Mutating a minibinder against the Thoeris protein ThsB

The starting design was a 63-residue helical minibinder set against a Thoeris ThsB TIR-like domain-containing protein from an unclassified Rhodococcus. All structures and outcomes here were predicted by computer, and none was measured.

Target sequence: MTKTRVFVSFDYDYDLDLKNFLIGQSKNAGSPFEISDWSIKTASPGWKEEARRRIRASDVVAVICGTNTNTASGVAYELSLAQQEGINYFLLWGRSGQTCRKPSSAKTTDQIYRWTWDNLKALIGGSR

Starting binder: SEEEEQVKAYFKYAKENFSIETQVKRMARILKDFEFENPKAKELFKKEFEKVEKEYKREKLKR

In silico complex, binder last:
């Protein structure tokens, strides 16, 4: 199986529900991608080195943007790693009808995409 | 529809990985905050949430 490997970066304090929903959606038998059910607590020793290893092993990083993501330093760090390592990434609008925020390390040109299956397939399958 | 299939996949994942209390909490937030494209998918999600919520309430009454 050569499914696209996705690393999901998310605000552990506020958006764990969204990460689990994305993983659940991906378990559909027809999914062209796989997401590691892997959560790193940012307070755990060695989390930065483990995040680096996982991101390097990934084809793309999906960033879930919720209402507090701009204050989530772990997300900012993980996104900066993807940028440094040359790993493609994209940002998802996580909460309908609310102001979702980019991680502090996002570029001003980074767009937050609507969370639809068609967008997910396009971004994961062809995201550069 | 594809969205209905994804919602069903989530239900299976949630049952396998979360306590019933956690399922209720997370499903409630998703139903509130997620933008479903397909109304049938949203209705399916709402029906499953109501079923899980009832089961959780019955579990709380059994002590």
């Amino acid at each position: 199986m050569t499914k696209t490997r996705v690393f999901v970066s998310f605000d552990y304090d506020y958006d764990l529900d969204l990460k689990n929903f994305l993983i659940g959606q991906s378990k559909n038998a027809g999914s062209p991608f796989e997401i590691s059910d892997w959560s790193i607590k940012t307070a755990s020793p060695g989390w930065k080195e483990e995040a680096r290893r996982r991101i390097r092993a990934s084809d793309v990083v999906a960033v879930i943007c919720g209402t507090n993501t701009n204050t989530a330093s772990g997300v900012a760090y993980e996104l900066s790693l993807a940028q440094q390592e040359g790993i493609n990434y994209f940002l998802l609008w996580g909460r309908s009808g609310q102001t979702c925020r980019k991680p502090s390390s996002a570029k001003t040109t980074d767009q937050i995409y609507r969370w639809t299956w068609d967008n997910l397939k396009a971004l994961i399958g062809g995201s550069r | 529809s594809e969205e209905e299939e994804q919602v069903k996949a989530y239900f299976k994942y949630a049952k396998e990985n979360f306590s019933i209390e956690t399922q209720v909490k997370r499903m409630a937030r998703i139903l509130k905050d997620f933008e479903f494209e397909n109304p049938k998918a949203k209705e399916l999600f709402k029906k499953e949430f109501e079923k899980v919520e009832k089961e959780y309430k019955r579990e709380k009454l059994k002590r």

The binder's first helix lay along the target helix carrying Asn20, Phe21 and Gln25, with its N-terminal end beside target Trp117. Its second helix crossed target Leu16 and Asp17, and the following loop reached target Trp115 and Thr116. Each candidate was compared with the parent sequence, meaning the best design up to that point.

1. I30S changed a helix 2 isoleucine that rested against target Phe21. Predicted engagement of the target waned sharply. No reliable binding arrangement emerged, probably because a small, polar serine could not cover the aromatic ring.

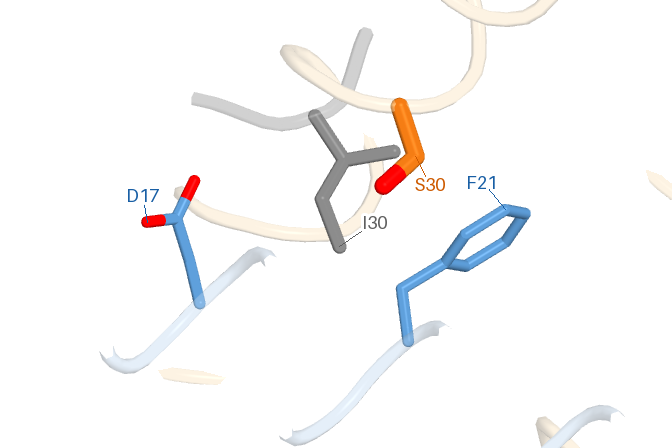
I30S beside target Asp17 and Phe21, with the old side chain gray, the new one orange and target residues blue. The close-ups each come from a single predicted structure, whose polar contacts are dashed; the discussion ignores those that don't recur across predictions.

2. Q6F replaced a helix 1 glutamine that hydrogen-bonded to target Gln25 and touched Trp117. Of the two, the parent sequence was the better predicted binder. The phenylalanine met target Asn28 and Trp117 but left Gln25, and binder Ala9 lost target Lys27. A bulky ring seemed a poor trade for a hydrogen-bonding amide.

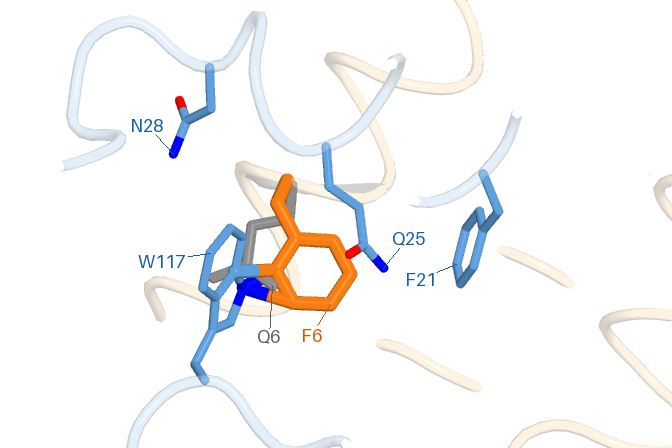
Q6F with target Gln25, Asn28 and Trp117.

3. F18L altered a loop residue lying against target Asn20. The variant was predicted to bind better and became the parent sequence. Leucine kept that contact, while binder Tyr10 reached Asn20, binder Arg26 hydrogen-bonded to it, and binder Gln6 touched target Asn28. The smaller side chain may have let its neighbors settle closer.

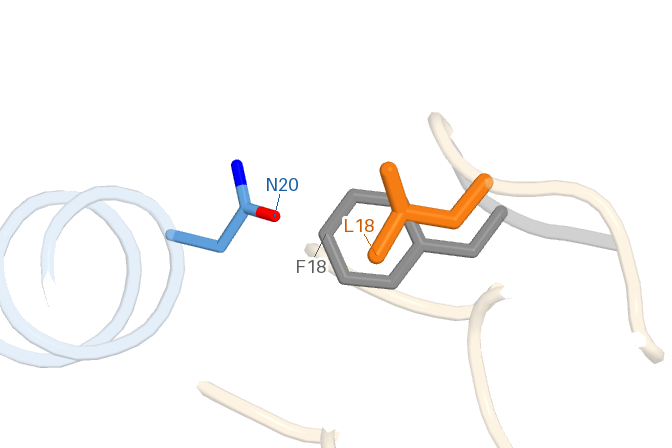
F18L next to target Asn20.

4. Y13Q swapped a helix 1 tyrosine that spanned target Asn20, Ile23, Gly24 and Lys27 and hydrogen-bonded to Asp37. This binder was expected to stick far worse than the parent sequence. Its placement was uncertain. Glutamine can hydrogen-bond, but presumably could not replace the ring's broad surface.

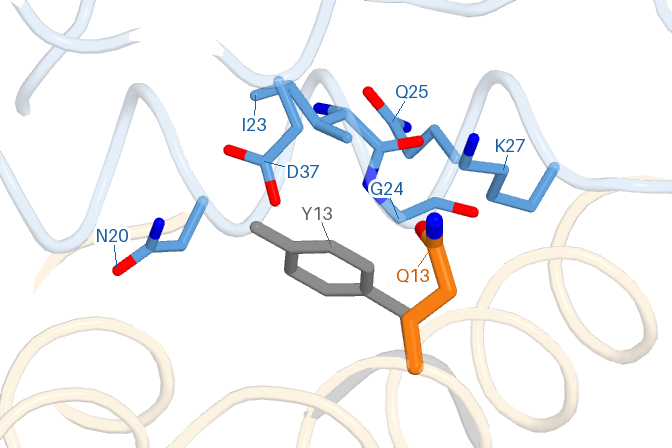
Y13Q laid onto the earlier design's pose, with target Asn20, Ile23, Gly24, Lys27 and Asp37.

5. I30Y returned to the isoleucine, which now touched target Asp17 as well as Phe21. The modelled association was much weaker than the parent sequence's, with no dependable docking. Taken with serine, this suggested a snug site suited to a medium-sized hydrophobic residue.

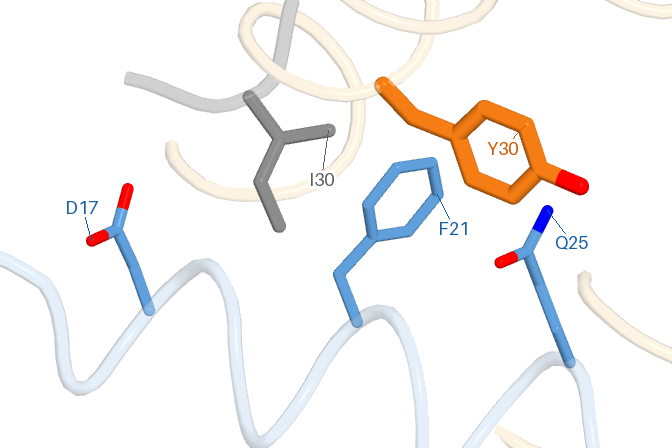
I30Y near target Asp17, Phe21 and Gln25.

6. E2F replaced a helix 1 glutamate that lay on target Trp117 and formed a salt bridge with Lys121, despite the like charge of nearby Asp118. The mutation greatly lowered predicted affinity. Phenylalanine still touched Trp117, but the salt bridge vanished, along with binder Gln6's hydrogen bond to target Gln25 and binder Ala9's contact with target Lys27. The charge pair may have helped position the helix.

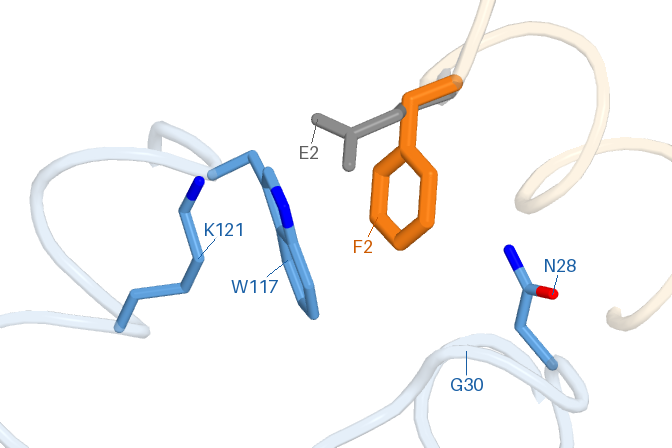
E2F with target Trp117 and Lys121.

7. E2D/A9V/E37N changed that glutamate, a helix 1 alanine against target Lys27 and Asn28, and a loop glutamate against target Thr116. Computed engagement fell steeply, and the binder found no convincing position. Aspartate's shorter reach or valine's bulk might have mattered, but the mutations could not be separated.

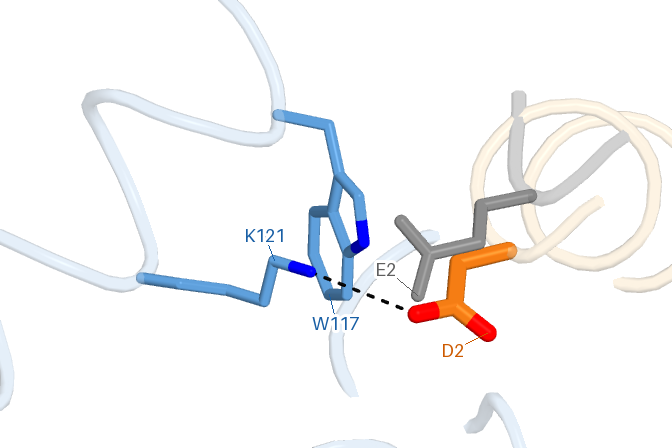
E2D beside target Trp117 and Lys121.

8. E2L put leucine in place of the glutamate touching target Trp117 and Lys121. Between variant and parent sequence, the prediction favored the parent. Leucine kept the Trp117 contact, but the salt bridge and binder Gln6's hydrogen bond to target Gln25 were lost again. Hydrophobic contact alone apparently could not compensate.

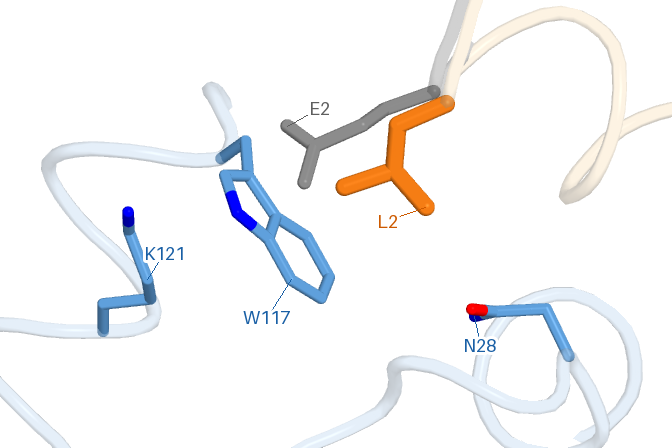
E2L with target Asn28, Trp117 and Lys121.

9. E5D/R26L/F45W changed a helix 1 glutamate grazing target Asn28, a helix 2 arginine that touched target Leu16 and Asp17 and hydrogen-bonded to Asn20, and a helix 3 phenylalanine against target Phe21. The variant was a far worse predicted binder than the parent sequence. No trustworthy complex was obtained, leaving the responsible mutation unknown.

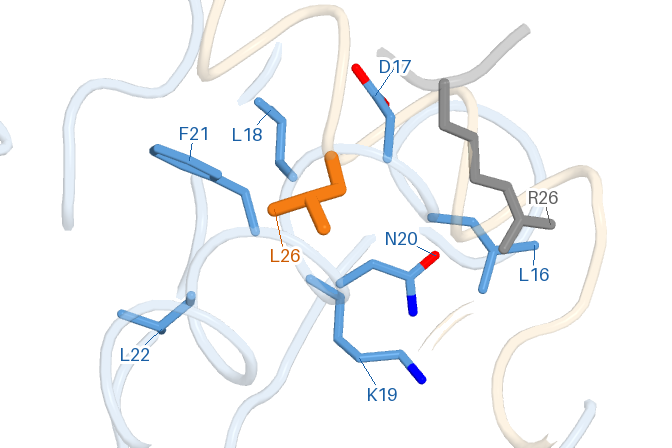
R26L laid onto the earlier design's pose, beside the target stretch from Leu16 to Leu22.

10. Q6N shortened the glutamine that hydrogen-bonded to target Gln25 and touched Asn28 and Trp117. This binder was predicted to stick better and became the parent sequence. Asparagine stayed against Gln25 and Trp117 but hydrogen-bonded to Asn28 instead. The shorter amide probably fitted this polar patch more comfortably.

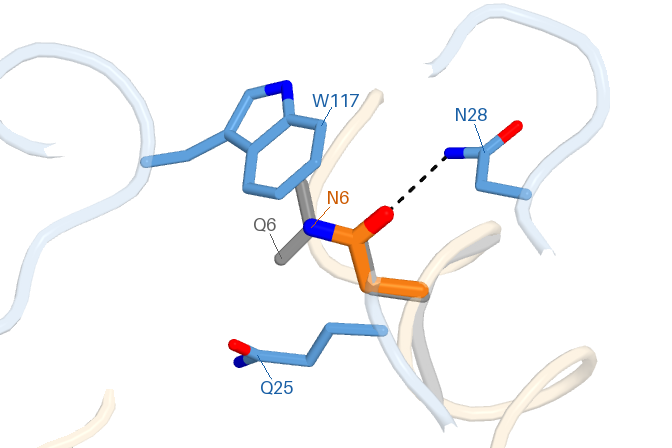
Q6N among target Gln25, Asn28 and Trp117.

11. F34A trimmed a loop phenylalanine that contacted target Phe21 and Trp115. The computed interaction was far weaker than with the parent sequence. Alanine left both rings and merely brushed target Gln83, elsewhere on the surface. Losing the aromatic packing had likely removed an anchor.

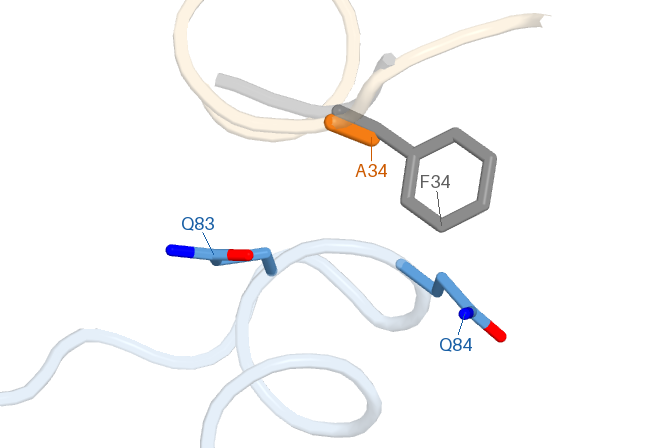
F34A near target Gln83 and Gln84, with the old binder laid onto the new pose.

12. R26H replaced the arginine that lay against target Leu16 and Asp17 and hydrogen-bonded to Asn20. Predicted affinity stayed about the same, and the parent sequence was retained. Histidine kept the packing without the hydrogen bond, suggesting that neither that bond nor a full positive charge was essential.

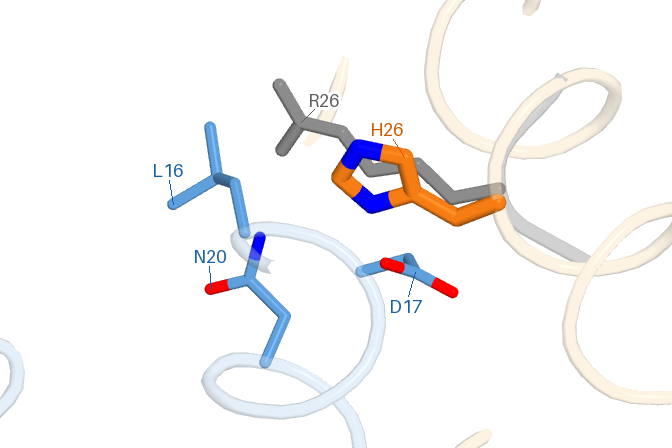
R26H with target Leu16, Asp17 and Asn20.

13. R26K exchanged the same arginine, with the same partners, for lysine. Modelled engagement dropped sharply. Lysine also touched target Leu16 and Asp17 without bonding to Asn20, but binder Leu18 lost Asn20 and binder Ile30 lost Asp17. Perhaps the flat groups of arginine and histidine supported local packing better than a flexible chain.

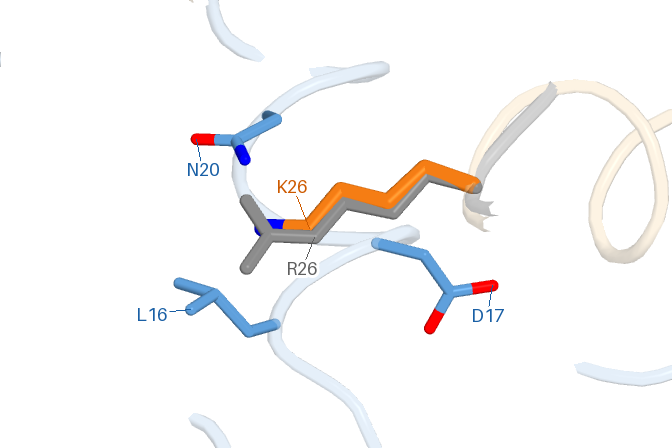
R26K with target Leu16, Asp17 and Asn20.

14. E5Q/N6R/F34N changed the glutamate grazing target Asn28, the asparagine hydrogen-bonded to it, and the phenylalanine on target Phe21 and Trp115. The parent sequence was by far the better predicted binder. The variant shifted: its Gln5 brushed target Trp117, its Arg6 bonded to the target Trp115 backbone, and its Asn34 bonded to target Asp17. Binder Glu2 lost its salt bridge. The new bonds apparently did not offset the lost contacts, though no single mutation could be blamed.

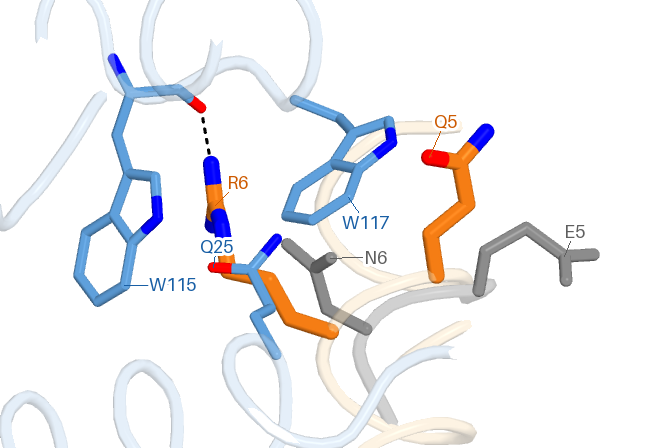
N6R and E5Q near target Gln25, Trp115 and Trp117, with the old binder laid onto the new pose.

15. R26H/F34H/E35D changed the arginine at target Leu16, Asp17 and Asn20, the phenylalanine at target Phe21 and Trp115, and a loop glutamate salt-bridged to target Arg114. The variant was a better predicted binder and became the parent sequence. Both histidines kept their predecessors' packing and aspartate kept the salt bridge, while the Asn20 hydrogen bond and binder Ile30's contact with target Asp17 disappeared. These contacts did not explain the gain. Since R26H alone had made little difference, the loop mutations or the combination probably mattered.

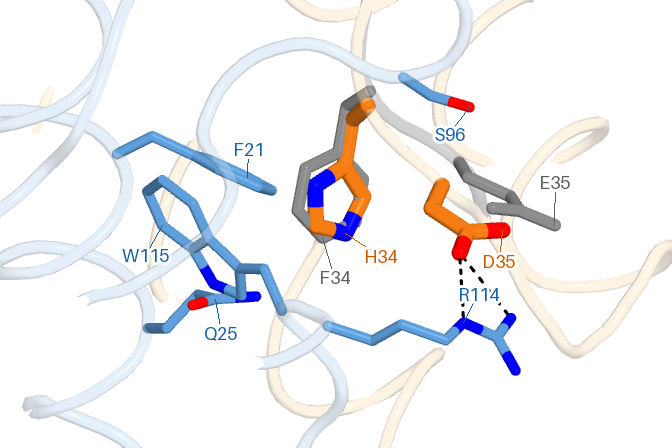
F34H and E35D with target Phe21, Arg114 and Trp115.

16. L18M replaced the loop leucine against target Asn20. This binder was expected to stick about as well as the parent sequence, which was kept. Methionine held the contact, and binder Ile30 gained target Asp17 and Leu18. Either nonaromatic hydrophobic side chain seemed to fit.

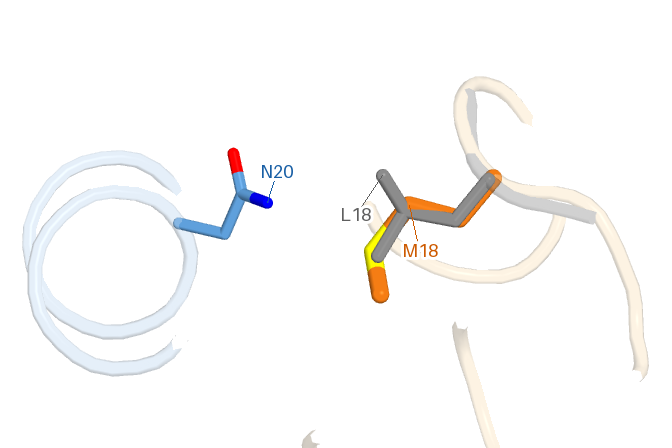
L18M next to target Asn20.

The best design overall was candidate 15, carrying Q6N/F18L/R26H/F34H/E35D. It was predicted to bind far better than the starting design, with a confidently modelled interface.

Final binder: SEEEENVKAYFKYAKENLSIETQVKHMARILKDHDFENPKAKELFKKEFEKVEKEYKREKLKR

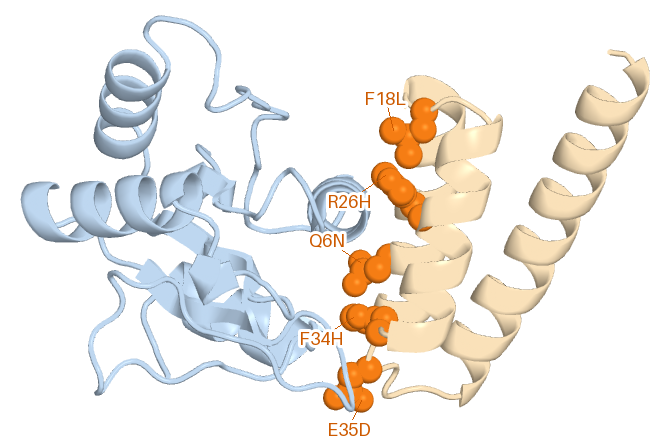
The final complex, with the target pale blue, the binder pale orange and side chains that differ from the start as orange spheres.

For this target, the predictions favored a core of binder Tyr13 across the target helix, Ile30 on target Phe21, and a ring at binder position 34 against target Phe21 and Trp115. Around it, they favored Glu2 paired with target Lys121, a short amide at position 6 bonding to target Asn28, leucine or methionine at 18, and histidine or arginine at 26. The final design also paired Arg29, Asp33 and Asp35 with target Asp17, Arg95 and Arg114, respectively, although those salt bridges were never tested individually.

The predictions disfavored hydrophobic replacements at binder position 2, phenylalanine at 6, glutamine at 13, lysine at 26, serine or tyrosine at 30, and alanine at 34. Overall, they favored modest changes in size and shape that preserved the aromatic packing and charge pairs.